# Minibinder variants against a bacterial DUF72 domain-containing protein

A tyrosine on a loop of the target, a bacterial DUF72 domain-containing protein, lay against both hydrophobic and acidic side chains of the starting 93-residue helical minibinder. The site around it mixed further aromatic rings with lysines and arginines. All structures and outcomes described here came from computation, and none from experiment.

Target sequence: MEKKEGRLFLGTSGYSYSHWRGNFYPLELERDKWLSFYAQEFNAVELNVTFYRLPRPSTWKKWRELTPPAFAFAVKGHQNITHRKRLREVEEELDRFLTNASLLGEKLHLILWQLPPGARAEEEHLESFCRLLKGHPVASACRHAFEFRHPSWFREEIYALLRRFNFALCWADAPRWPRAEEVTADFVYLRFHGHERLYASCYPTEILDRWAQVIRQQLDAGRDVYAFFNNDAAGYAVANARELQELVKALNPPGG

Starting binder: SLLEEVDKNADEYAVLIFESILKFSLELALKYGINDEGLNDLAYEEAAKIIKKHGLDPKKIDSKIQGDIVMILIKAFMKLFKKERKKWKKKNK

The predicted pose of the binder on its target:
């Protein structure tokens, strides 16, 4: 038996939210204990503070130390790389970002490169950026996913480019964004931004059940799946992540 | 230059962005606790619309210059939003 199912890495985008006190986090739990508490419930988090600023080395080391050995970090790339420079001439910024992110060690599973809605497809620049990733000692040792918000990226030429590098097209679920469920790597990356209202709606069980079936199919095909909820009004992200985790688990009960 | 013109007017554009998404973003932030990522994404979307409306068509501008313009507008917007939320919190304390 050589066929091995993929692993599910499921959680939320971010973890450090004051509005989770009294709901997810006990009221008395100090903020510096939030990550270790979160990691008891979920085996992964998408770090999003890294989009706004480059955390100090001590912060990356603390993230590694506060989580179990098998915990997975997805790291959102810095906005200067994706939004300001749009992947052009980013060698210095990329090296600085990756050098710091490497402090997560084996828990650095992947980096998410999300491009802004105003960024049209520039295939040549995407390819150059992908080559920078493959040539970098840190980046070549982890996975990469791309989230596009402009329709021009959703073309076969872009999917073929990502496949050549084994980089994932992010499957972004949101009410009015362009999307495609194209498999471009030996893993899948999903982001749930809200079913009815962007960032602000709870996913109904029927929708989560459909996603659980999609996820099960990918796991059965031997692909790892990373899935993160970013619909966090009123704590929906945590509740939906818990429910999806159970729905996927139920689709493959022990003994068949 | 284009960047100098945008920078000179950045606070005015920030008010336009704030007003454009106020119904959606402020309600979400106040009522549901939308995180900074969601607010930032909405602001990027509105900034692109405002740039286009004021004759700065993103399709006709070099991608690096577009990125610089958008970052100026988003920075000004985030500064305004944080100031307004602080005032709101004081009133609702």

Each trial mutated the binder and was judged against the best design so far, initially the starting sequence.

## Trial 1: Q66F/D68K

Q66F/D68K was predicted to be deleterious and was dropped. In binder helix 4, Q66 had hydrogen-bonded to target R86, and D68 had formed a salt bridge with target R84. The variant could not be placed reliably. Phenylalanine cannot make that hydrogen bond and lysine would bring positive charge toward an arginine, so either mutation could have been responsible.

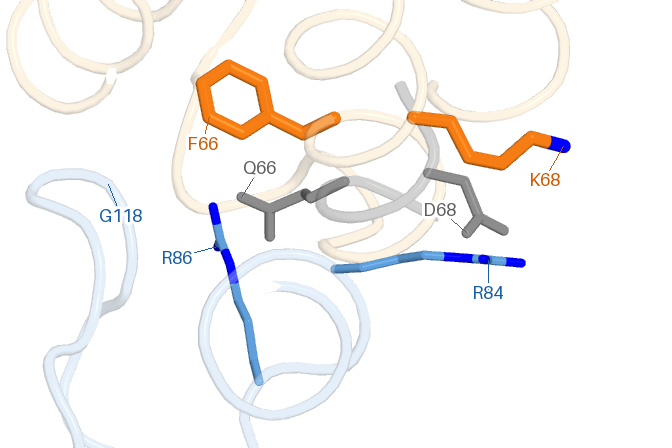
Q66F/D68K, with old side chains in gray, new ones in orange, and target R84, R86 and G118 in blue. Here and below, any dashes link polar atoms that lie close in one sampled model; some don't hold up in repeat predictions, and the text doesn't count them.

## Trial 2: D36P

With D36P the modelled interface deteriorated, and the mutation was discarded. D36, at the start of binder helix 3, had made a backbone hydrogen bond with target Y52. Proline restricts backbone geometry and may have suited this junction poorly, although the variant's position was too uncertain to show how.

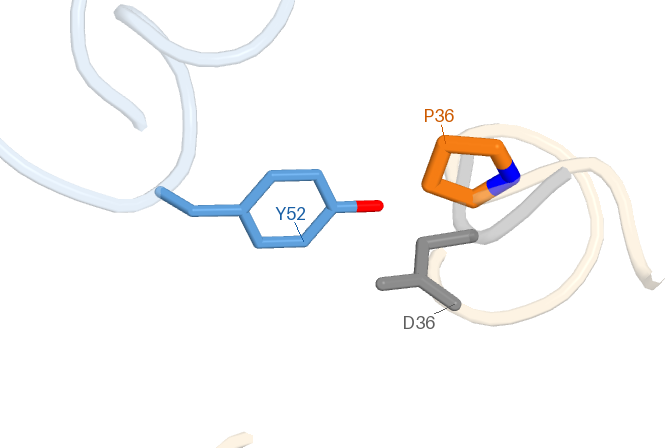
D36P beside target Y52.

## Trial 3: Y44S

Y44S was predicted to be deleterious, so tyrosine stayed. From binder helix 3, Y44 had rested against target F51, H83 and P117 and hydrogen-bonded to Q79. Serine may have been too short to reach this patch, but no dependable model of the complex was available to check.

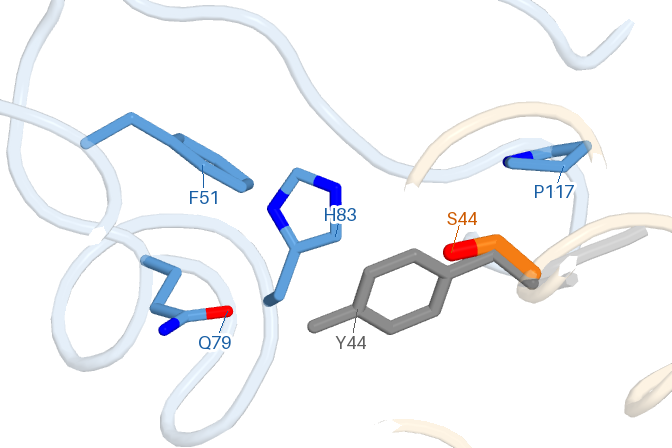
Y44S with target F51, Q79, H83 and P117.

## Trial 4: N35F

The modelled interface deteriorated sharply with N35F, which was rejected. N35, in the binder loop before helix 3, had touched target Y17 and hydrogen-bonded to both Y17 and N230. The variant's binding mode was unresolved. A bulky ring with no donor or acceptor probably fitted badly among these polar partners.

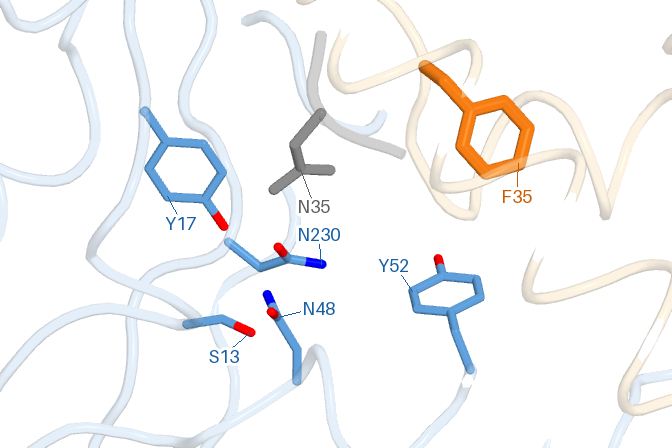
N35F laid onto the earlier design's pose, with target S13, Y17, N48, Y52 and N230.

## Trial 5: Y44N

Y44N was predicted to be neutral and was not adopted. Asparagine kept the contact with target P117 but gave up those with F51, H83 and Q79. The aromatic ring therefore appeared dispensable. Reaching P117 might have distinguished asparagine from serine, though that could not be established.

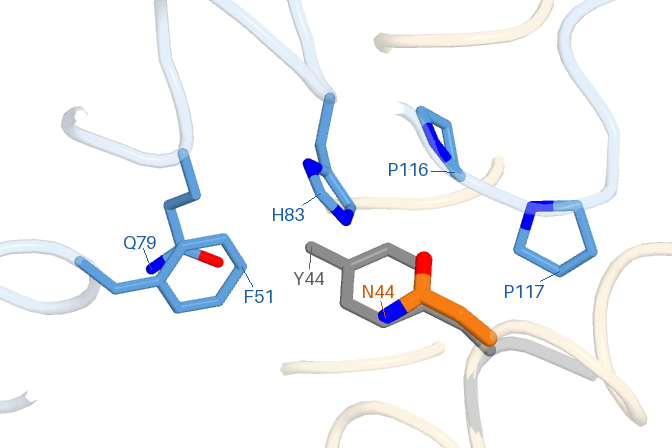
Y44N with target F51, Q79, H83, P116 and P117.

## Trial 6: Y44F

Y44F left the modelled interface about as good as before, and the starting design remained in place. Phenylalanine still met target F51 and H83 but lost P117 and the Q79 hydrogen bond, while binder Q66 lost its bond to target R86. Neither the hydroxyl nor the P117 contact thus seemed essential. Touching some part of this patch may have been enough.

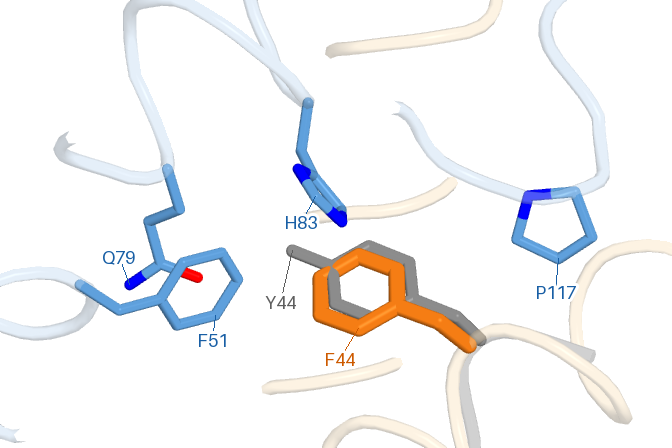
Y44F with target F51, Q79, H83 and P117.

## Trial 7: D36K/K59E

D36K/K59E was predicted to be beneficial and became the best design so far. In a binder loop, K59 had held a positive charge close to target R120, whereas E59 formed a salt bridge with it. K36 preserved the backbone hydrogen bond with target Y52 and also leaned against that residue.

The binder shifted as well. Its F24 gained a backbone hydrogen bond with target R197, and its Y32 settled against target H19 and A234. Meanwhile binder I34 left target Y199, and binder N35 left target Y17. Turning repulsion into attraction was a plausible source of the gain, but neither mutation was tested alone.

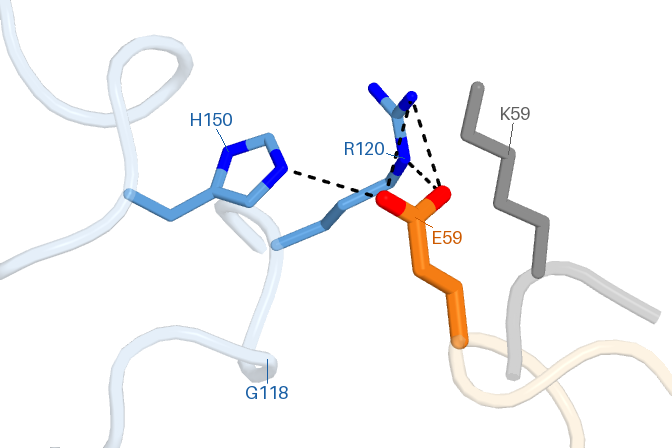
K59E with target G118, R120 and H150.

## Trial 8: E37L/K64V

E37L/K64V was predicted to be strongly deleterious, and neither mutation was kept. E37, in binder helix 3, had formed salt bridges with target K76, R149 and R191, despite the nearby acidic E147. It had also touched target Y199 and hydrogen-bonded with N230 and, through the backbone, Y52. K64 in helix 4 had only grazed target R84.

No trustworthy placement emerged for the variant. Removing a carboxylate from a basic pocket seemed the likelier cause, although the paired change left a contribution from K64V open.

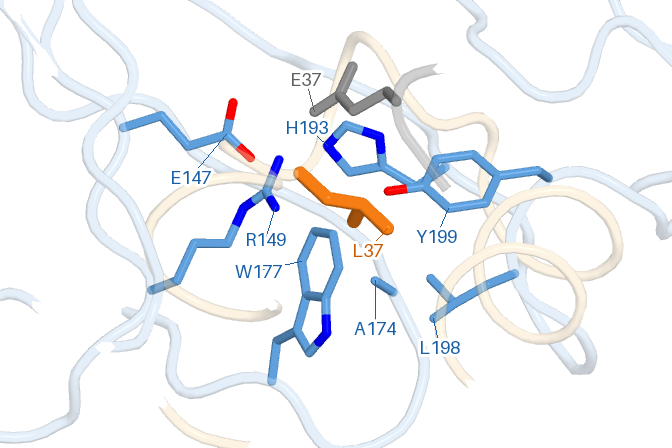
E37L laid onto the earlier design's pose, with target residues including E147, R149, W177 and Y199.

## Trial 9: G38Y

The modelled interface improved with G38Y, which was carried forward alongside D36K/K59E. The glycine in binder helix 3 had scarcely reached target Y199, while tyrosine lay against both L198 and Y199. The ring probably helped by covering this hydrophobic loop surface, and replacing glycine may also have steadied the helix. Elsewhere, binder Y32 gained contact with target A233, and binder F24 lost its backbone bond with target R197.

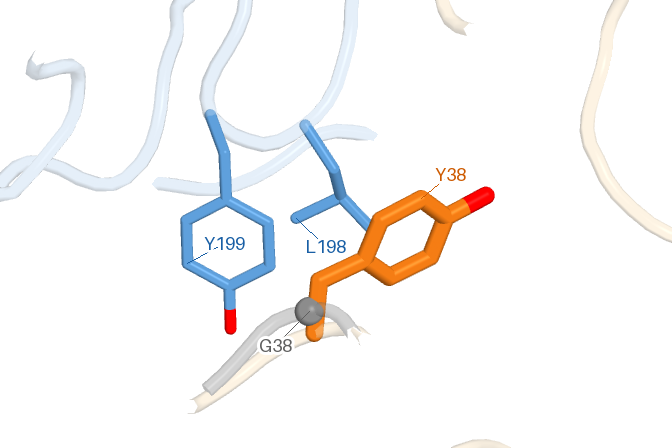
G38Y with target L198 and Y199.

## Trial 10: E45P

E45P was predicted to be deleterious and was set aside. E45, in binder helix 3, had only brushed target P117, and proline made no persistent contact. Binder Y32 also lost touch with target A233. With so little direct interaction at stake, the cost more likely came from proline disrupting the helix's backbone hydrogen bonds.

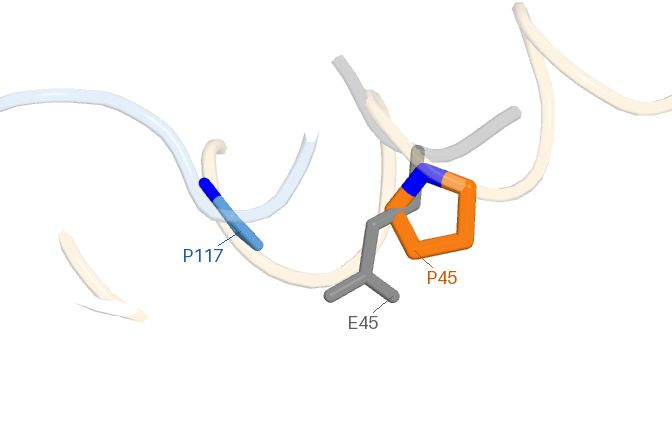
E45P beside target P117.

## Trial 11: D68S

D68S caused the modelled interface to deteriorate, so aspartate was retained. The salt bridge from binder helix 4 to target R84 disappeared, serine found no lasting partner, and binder Y32 again parted from target A233. This suggested that negative charge was useful here, consistent with the earlier trial containing D68K.

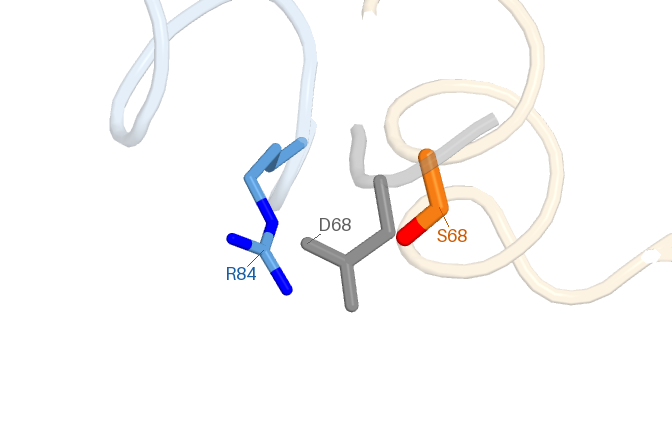
D68S beside target R84.

## Trial 12: K36P

K36P was predicted to be highly deleterious, and lysine stayed. Proline preserved both the backbone hydrogen bond and the packing with target Y52, so local contacts did not explain the result. Farther away, binder F24 lost contact with target R197, as did binder Y32 with target A233. Together with D36P, this hinted that proline altered how binder helices 2 and 3 sat relative to each other.

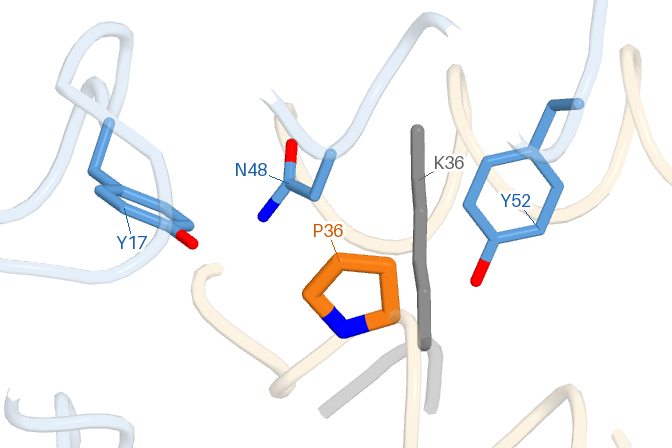
K36P with target Y17, N48 and Y52.

## Trial 13: S63Y

S63Y was predicted to be neutral and was not taken forward. S63, in binder helix 4, had touched target R84 and hydrogen-bonded to its backbone. Tyrosine gave up that bond and spread across target R84, K85, R86 and R88. The broader contact may simply have offset the lost bond.

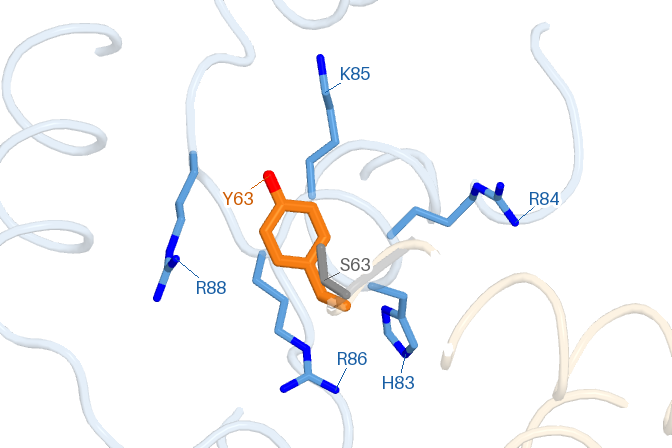
S63Y with the old binder laid onto the new pose, showing target H83, R84, K85, R86 and R88.

## Trial 14: G67F

With G67F the modelled interface improved greatly, and the mutation was kept. Glycine in binder helix 4 had made only marginal contact with target R84, whereas phenylalanine nestled against Q79, H83 and R84. Amide, imidazole and guanidinium groups all offer flat surfaces to an aromatic ring, so phenylalanine probably filled a gap beside this target helix. Its greater helix propensity may have helped too.

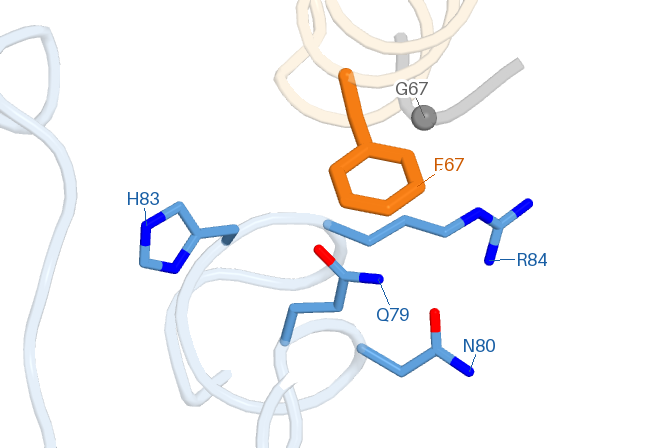
G67F with target Q79, N80, H83 and R84.

## D36K/G38Y/K59E/G67F together

The best design overall carried D36K/G38Y/K59E/G67F. Its interface was modelled with confidence and was predicted to be much better than that of the starting binder.

Final binder: SLLEEVDKNADEYAVLIFESILKFSLELALKYGINKEYLNDLAYEEAAKIIKKHGLDPEKIDSKIQFDIVMILIKAFMKLFKKERKKWKKKNK

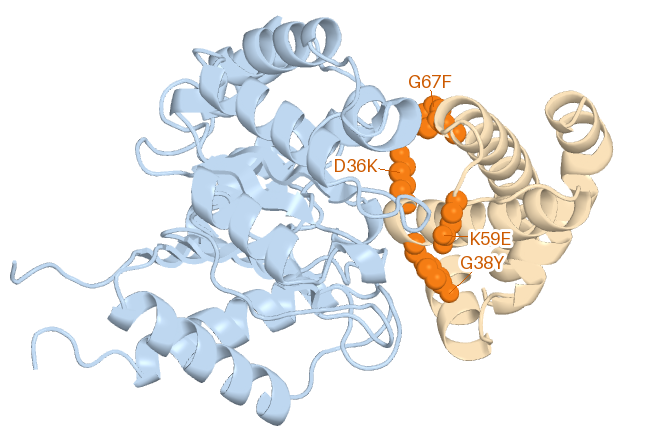
The whole final complex, with the target in pale blue, the binder in pale orange, and side chains that differ from the start as orange spheres.

## What this target wants from a binder

The predictions favored acidic side chains facing the target's basic ones: binder E37 at K76, R149 and R191, and binder E59 at R120, although both were tested only in paired mutations. Aspartate was also preferred over serine at binder position 68, but its bridge to target R84 was not among the final contacts. Binder D41 engaged target R149 and Y199 in both the starting and final models and was never varied.

They also favored aromatic rings in place of helical glycines, at binder position 38 against target Y199 and especially at 67 against target Q79, H83 and R84. Binder position 35 suited a small hydrogen-bonding amide near target N230. There was more latitude at 44, which accepted tyrosine, phenylalanine or asparagine, and at 63, which accepted serine or tyrosine.

The binder changes to avoid, on these predictions, were proline at 36 or 45, phenylalanine at 35, serine at 44, and loss of the negative charge at 68 or, probably, at 37.